Nanobody variants against a bacterial DUF3168 protein

The target is a bacterial DUF3168 domain-containing protein: MSYLNSKQACITHLINNLPSGLTTADIAFENRKFDPSGKDLWLAAYFIPASTEMMGKSATDKDEQRGIFQISVFVSLNSEEFDNAQLTAIDELISAFKYNTQMVYNTQTVTTLESTVNTGSESEAWYQRDVSINYLTFSSR

The starting binder is a nanobody, numbered sequentially along its chain: QLQLVESGGGLVQAGGSMRLSCAASRNVINDPVGWHRQAPGKQRELVALIGYGSINYADSVKGRFTISRDNTKNTVYLQMNSLKVEDTAVYYCAAFDIRILENYWGQGTQVTVSS

This is the structural model for those sequences.
Amino acid sequence: MSYLNSKQACITHLINNLPSGLTTADIAFENRKFDPSGKDLWLAAYFIPASTEMMGKSATDKDEQRGIFQISVFVSLNSEEFDNAQLTAIDELISAFKYNTQMVYNTQTVTTLESTVNTGSESEAWYQRDVSINYLTFSSR
Amino acid sequence: QLQLVESGGGLVQAGGSMRLSCAASRNVINDPVGWHRQAPGKQRELVALIGYGSINYADSVKGRFTISRDNTKNTVYLQMNSLKVEDTAVYYCAAFDIRILENYWGQGTQVTVSS
């Protein structure tokens, strides 16, 4: 079972295809400290496995795994410039994770399916929009 | 815990070549490693990234710069050809430890391209 390799395939693909001007220091990862202070735009990445389905009963048959790789895009509040920057970054992410993109780590291949952009939300300091990327992968038993 | 040490910077004439080296304190074969640069008064920008299974370059350096690695020496190189005055910057090596999701940066090396 290769949840780790599937997560690392998604993260590797994001790192190889970051929106212009960003580095890995601008990404909040799950269960890690992150300080967004002083940033105009930053990302958070979430690996959300949903289901595993058997594709046969033999020990050599593979299982289908599905889930969501979510990339949240945060910008500073109350500026048209930041709103435009957010949507530009989202366009770049959608292009990088377009339907049927192969993301690879070790021998694990994770294939993107449909992506969606969620309605924005506001916290005290940030305006957030989420890119939810459905994925499919297969794993050995 | 990962330490990165850049070397190879200095002064070079426009049109010239220079190779930067980034020595890592451990094996980084499975980690994304990249070169970033920061010119005076500008934000730090990605120049080249050698990741797991891919290599990416900033548009401004494509065809002129080449990133490579020698895993026997735990070293990543940036070969810079056809240098321009606008390439003048402090160049930083950065690695991302994908196993623990942490970033590491070198101290930087100055590259100055004179006309």

All structures here are computer models, and the effects on binding are predicted from them rather than measured.

What happens with tyrosine in place of the binder's Gly51, leucine in place of Tyr52 and glutamate in place of Ile98? In CDR2, Gly51 grazes target Asn16, and Tyr52 rests on target Tyr105 and hydrogen-bonds to target Asn106. Ile98, in CDR3, covers target Gln8, Ile11, Thr12 and Tyr105. The candidate is predicted to weaken binding greatly. No reliable pose emerges, but a charge beside nonpolar target Ile11 may be costly.

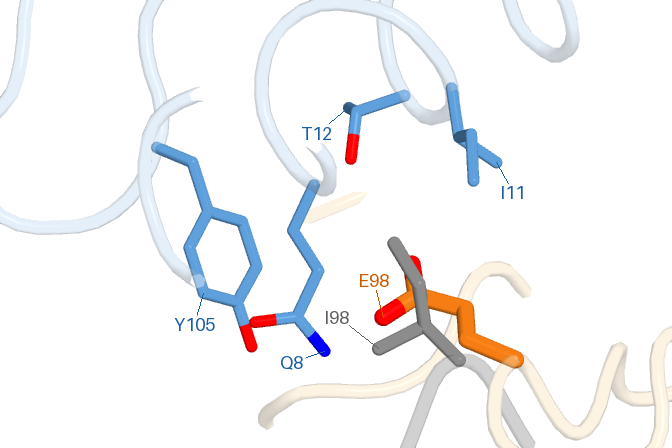
Glutamate in place of Ile98, overlaid on the starting pose near target Gln8 and Ile11, with the old side chain gray, the new orange and target residues blue. Throughout, dashed lines are the polar contacts of just the one model drawn; a bond that most other predictions lack is treated as absent in the text.

Does the starting design tolerate phenylalanine in place of Tyr52 and tyrosine in place of both Phe96 and Leu101? In CDR3, Phe96 lies against target Ile15, Thr24 and Phe29, and Leu101 against target Ile11 and Phe29. Predicted binding weakens sharply, with no dependable pose. The edits may push hydroxyls into a hydrophobic patch while removing a useful one at 52.

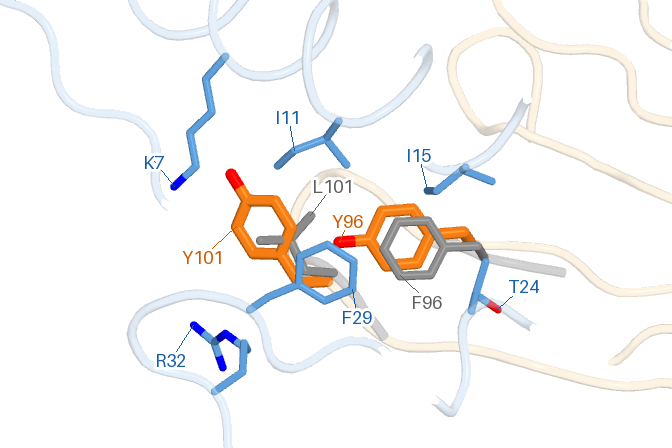
Tyrosine in place of Leu101 and Phe96, near target Ile11, Ile15 and Phe29.

What about alanine in place of Pro32 and lysine in place of both Leu49 and Ser54? Pro32, in CDR1, touches target Ile15. In CDR2, Leu49 meets Ile15 and Asn16 of the target helix, and Ser54 hydrogen-bonds to that asparagine. This set is predicted to strengthen binding, and the candidate becomes the parent for further edits. Ala32 has no lasting contact, but Lys49 hydrogen-bonds to target Asn16 and the backbone of target Ile15, and Lys54 to the backbone of target Asn16. Long donor side chains plausibly suit the helix's exposed carbonyls.

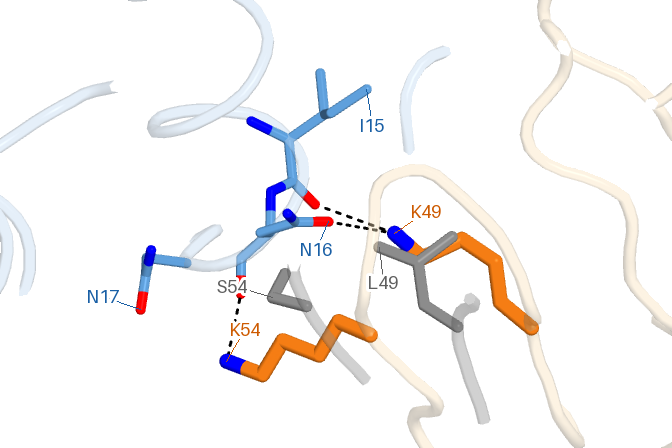
Lysine in place of Leu49 and Ser54, beside target Ile15 and Asn16.

How does this parent fare with serine in place of Asn56, methionine in place of Phe96 and aspartate in place of Leu101? Asn56, in CDR2, brushes target Asn16, while the other two share target Phe29. Binding is predicted to weaken greatly. The pose is uncertain, but losing a ring and bringing a carboxylate to a nonpolar surface could both hurt.

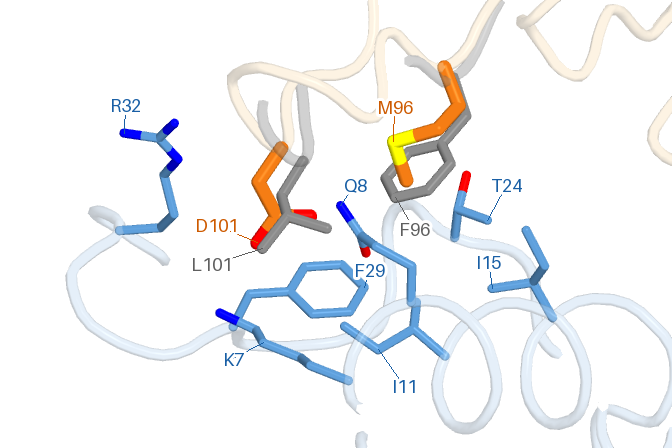
Aspartate in place of Leu101 and methionine in place of Phe96, overlaid on the parent's pose near target Ile11, Ile15 and Phe29.

What follows from leucine in place of Arg99, glutamate in place of Leu101 and serine in place of Asn103, all in CDR3? Arg99 skims target Gln8 and Tyr105, Leu101 covers target Ile11 and Phe29, and Asn103 hydrogen-bonds to target Thr24. The prediction is much weaker binding, without a trustworthy pose. Glutamate probably suits the hydrophobic patch poorly, and serine may be too short to keep asparagine's bonds.

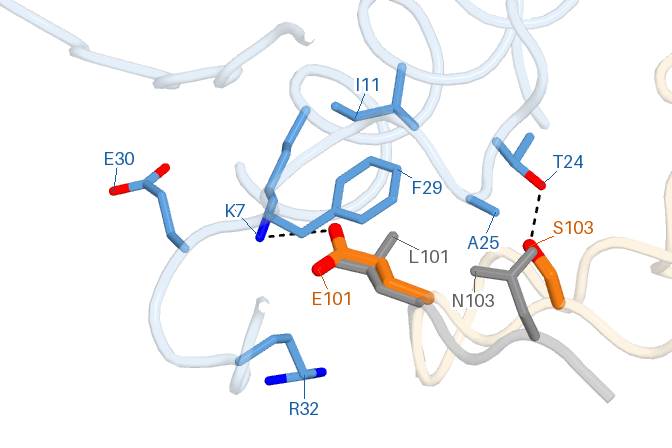
Glutamate in place of Leu101 and serine in place of Asn103, near target Thr24 and Phe29.

And aspartate in place of Phe96, leucine in place of Ile98 and phenylalanine in place of Leu101? Together the original residues cover target Ile11, Thr12, Ile15 and Phe29. These edits are predicted to weaken binding severely, and the binder cannot be placed with confidence. Burying aspartate is the obvious suspect, though the two hydrophobic replacements also change shape.

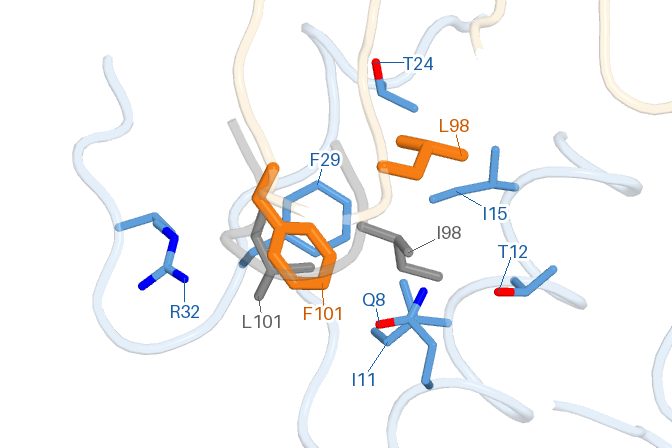
Leucine in place of Ile98 and phenylalanine in place of Leu101, near target Ile11 and Phe29.

What comes of leucine in place of Gly51, valine in place of Lys54 and threonine in place of Ile100? Gly51 hardly reaches target Asn16, Lys54 bonds to that residue's backbone, and the backbone of Ile100, in CDR3, bonds to target Arg32. The candidate is predicted to strengthen binding greatly and becomes the parent. Leu51 lies across target Thr12, Ile15 and Asn16, Val54 rests on target Asn16, and Thr100 keeps the backbone bond. Binder Asn56 gains a hydrogen bond to the backbone of target Asn16, and binder Tyr52 trades target Ile15 for target Tyr105. Filling the space glycine leaves against the helix likely helps, although no edit is tested alone.

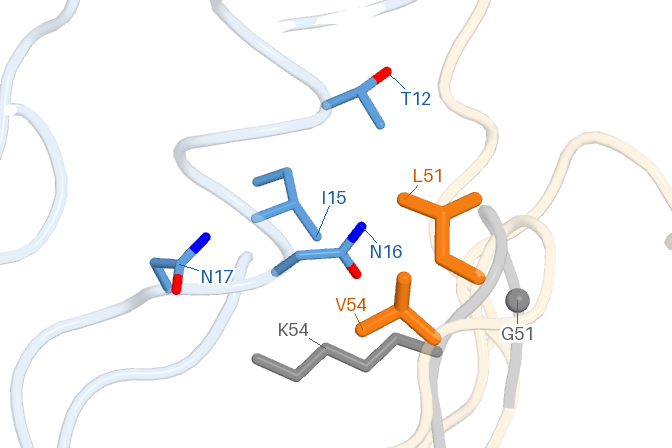
Leucine in place of Gly51 and valine in place of Lys54, beside target Thr12, Ile15 and Asn16.

How does the new parent respond to tryptophan in place of Asn30, phenylalanine in place of Tyr52 and methionine in place of Asn103? Asn30, in CDR1, grazes target Tyr105, Tyr52 leans on target Thr12 and Tyr105, and Asn103 hydrogen-bonds to target Thr24. Modelled binding weakens greatly. Trp30 finds no stable partner and Phe52 keeps its packing, while Met103 only brushes target Thr24. Losing the hydrogen bonds to that loop is a likely cost.

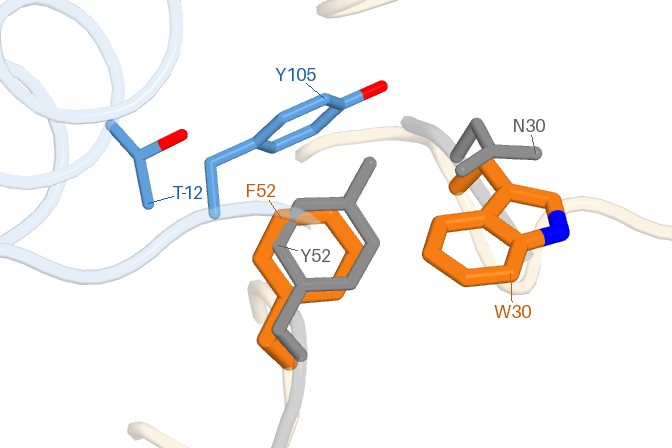
Phenylalanine in place of Tyr52 and tryptophan in place of Asn30, near target Thr12 and Tyr105.

What of tyrosine in place of Val54, lysine in place of Arg99 and isoleucine in place of Leu101? Val54 touches target Asn16, Arg99 skims target Gln8 and Tyr105, and Leu101 sits on target Ile11 and Phe29. A large weakening of binding is predicted. Those contacts persist, and Ile101 adds packing and a backbone bond to target Arg32. However, binder Lys49 and Ile98 lose packing on the helix and binder Asn56 loses its hydrogen bond, suggesting that the new shapes disturb the wider fit.

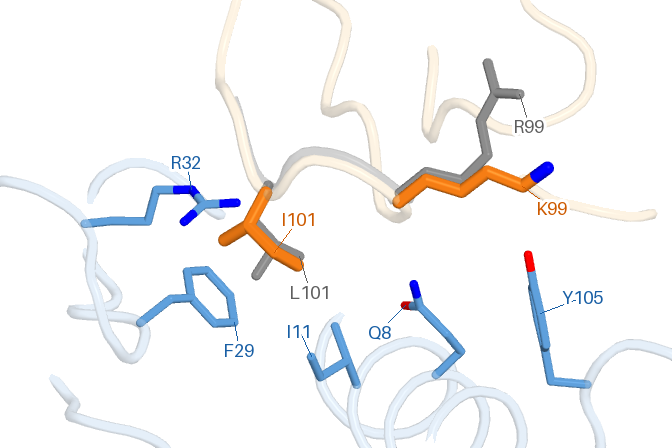
Isoleucine in place of Leu101 and lysine in place of Arg99, near target Gln8, Phe29 and Arg32.

Where does binding go with tyrosine in place of Asn30, phenylalanine in place of Tyr52 and lysine in place of Val54? Asn30 scarcely meets target Tyr105, Tyr52 rests on it, and Val54 contacts target Asn16. The edits are predicted to weaken binding. Yet Tyr30 now lies against target Tyr105 and the other positions keep their partners, so the contacts do not explain the loss.

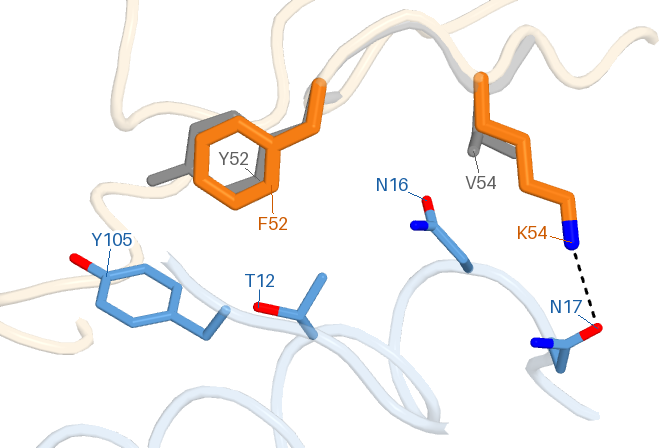
Phenylalanine in place of Tyr52 and lysine in place of Val54, near target Thr12, Asn16 and Tyr105.

What if the parent takes glutamine in place of Asn56, tyrosine in place of Phe96 and histidine in place of Ile98? Asn56 bonds to the backbone of target Asn16, Phe96 fits against target Ile15, Thr24 and Phe29, and Ile98 against target Ile11. Binding is expected to weaken greatly, and no reliable pose results. Added polarity at two hydrophobic contacts may be responsible, or glutamine may overreach its partner.

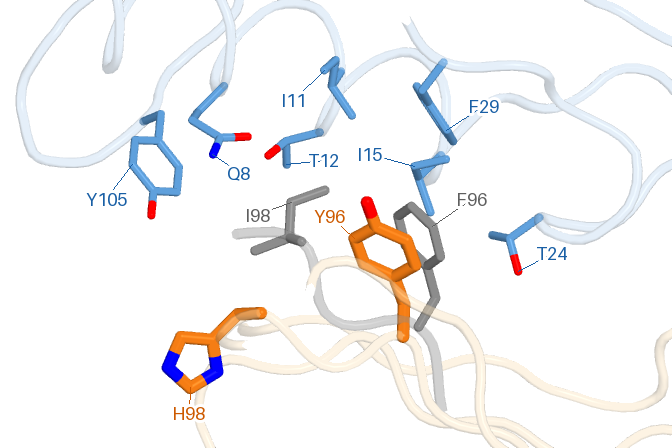
Histidine in place of Ile98 and tyrosine in place of Phe96, overlaid on the parent's pose near target Ile11, Ile15 and Phe29.

How about isoleucine in place of Val28 and aspartate in place of both Tyr52 and Arg99? Val28, in CDR1, has no regular partner, Tyr52 covers target Thr12 and Tyr105, and Arg99 lightly touches target Gln8 and Tyr105. This candidate is predicted to weaken binding sharply. Asp99 hydrogen-bonds to target Tyr105, but neither Ile28 nor Asp52 holds a contact, and binder Lys49, Leu51 and Asn56 lose some grip on the helix. The ring at 52 may help seat CDR2.

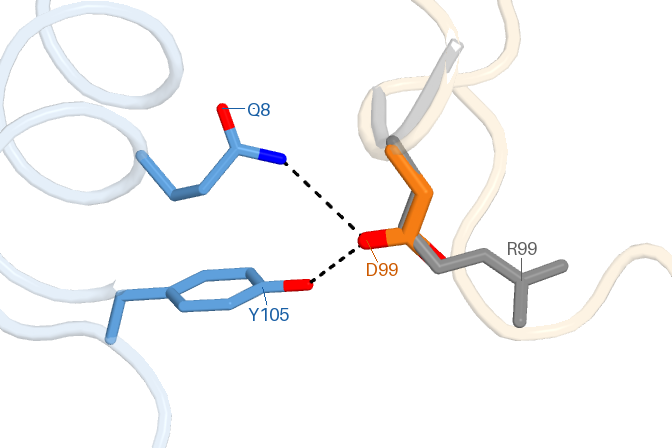
Aspartate in place of Arg99, beside target Gln8 and Tyr105.

What is the effect of arginine in place of Ala32, alanine in place of Tyr52 and methionine in place of Asn103? Ala32 just reaches target Ile15, Tyr52 meets target Thr12 and Tyr105, and Asn103 engages target Thr24 and Ala25. Computed binding is much weaker, with the pose unresolved. Arginine may crowd the helix, while the other edits remove a ring and a hydrogen-bonding amide.

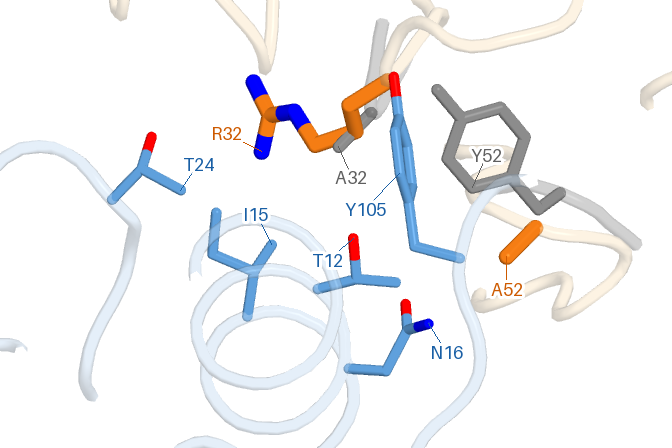
Alanine in place of Tyr52 and arginine in place of Ala32, near target Thr12, Ile15 and Tyr105.

And histidine in place of Leu51, glutamate in place of Thr100 and isoleucine in place of Leu101? Leu51 spans the target helix, Thr100 bonds through its backbone to target Arg32, and Leu101 covers target Ile11 and Phe29. The combination is predicted to weaken binding. His51 hydrogen-bonds to target Asn16, and target Arg32 keeps its bond while gaining contact with Ile101 and a salt bridge to binder Glu102. But binder Tyr52 loses its packing on target Thr12 and Tyr105, which may outweigh polar gains that must compete with water.

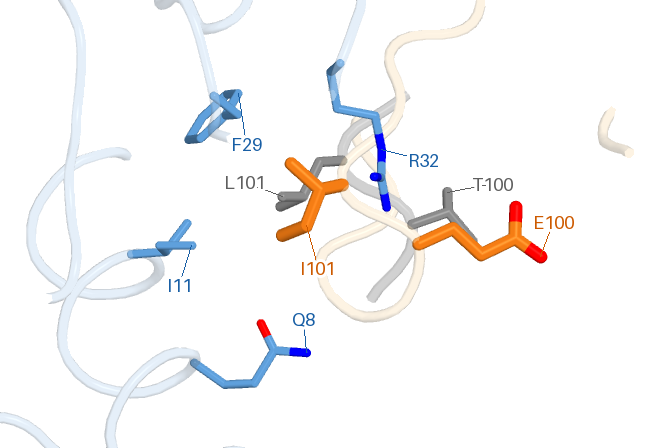
Isoleucine in place of Leu101 and glutamate in place of Thr100, near target Ile11, Phe29 and Arg32.

What results from histidine in place of Asn56, serine in place of Ile98 and glutamine in place of Leu101? Asn56 bonds to the backbone of target Asn16, and the other two share target Ile11. Predicted binding weakens greatly. No pose is dependable, but polar side chains probably cannot replace the hydrophobic cover on target Ile11.

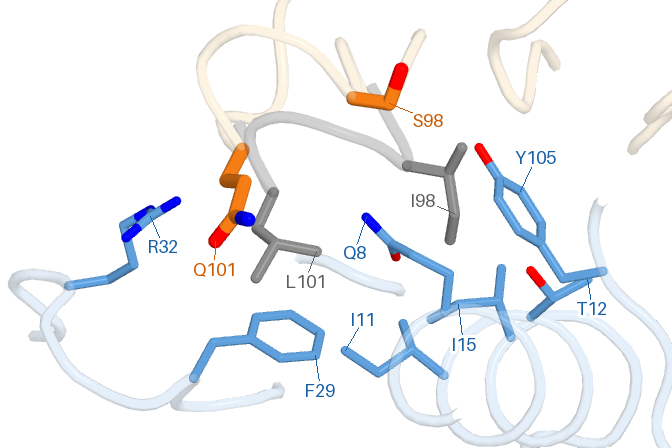
Glutamine in place of Leu101 and serine in place of Ile98, overlaid on the parent's pose near target Ile11 and Phe29.

The best design carries Ala32, Lys49, Leu51, Val54 and Thr100, and is predicted to bind far more strongly than the start: QLQLVESGGGLVQAGGSMRLSCAASRNVINDAVGWHRQAPGKQRELVAKILYGVINYADSVKGRFTISRDNTKNTVYLQMNSLKVEDTAVYYCAAFDIRTLENYWGQGTQVTVSS

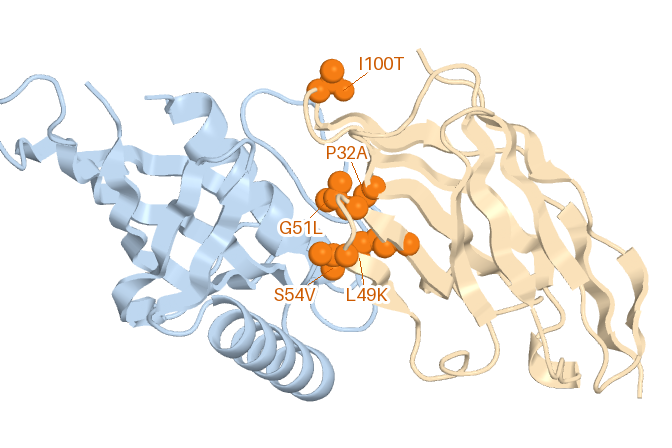
The final complex, with the target pale blue, the binder pale orange and side chains that differ from the start as orange spheres.

The predictions favor a binder that covers target Ile11, Ile15 and Phe29 with well-fitted hydrophobic side chains: Phe96, Ile98 and Leu101 from CDR3, and Leu51 from CDR2. They also favor binder Tyr52 against target Thr12 and Tyr105, and compact Val54 beside target Asn16. Around this core they prefer hydrogen bonds from binder Lys49 and Asn56 to the helix backbone, and from binder Asn103 to target Thr24, while the binder's backbone at 98 and 100 holds target Gln8 and Arg32.

Because the edits come in groups, each preference is an inference. Still, the predictions argue against charged or polar side chains at binder positions 96, 98 and 101, against giving up Tyr52 or Asn103, and against assuming that a similar side chain or an extra polar contact will preserve the fit.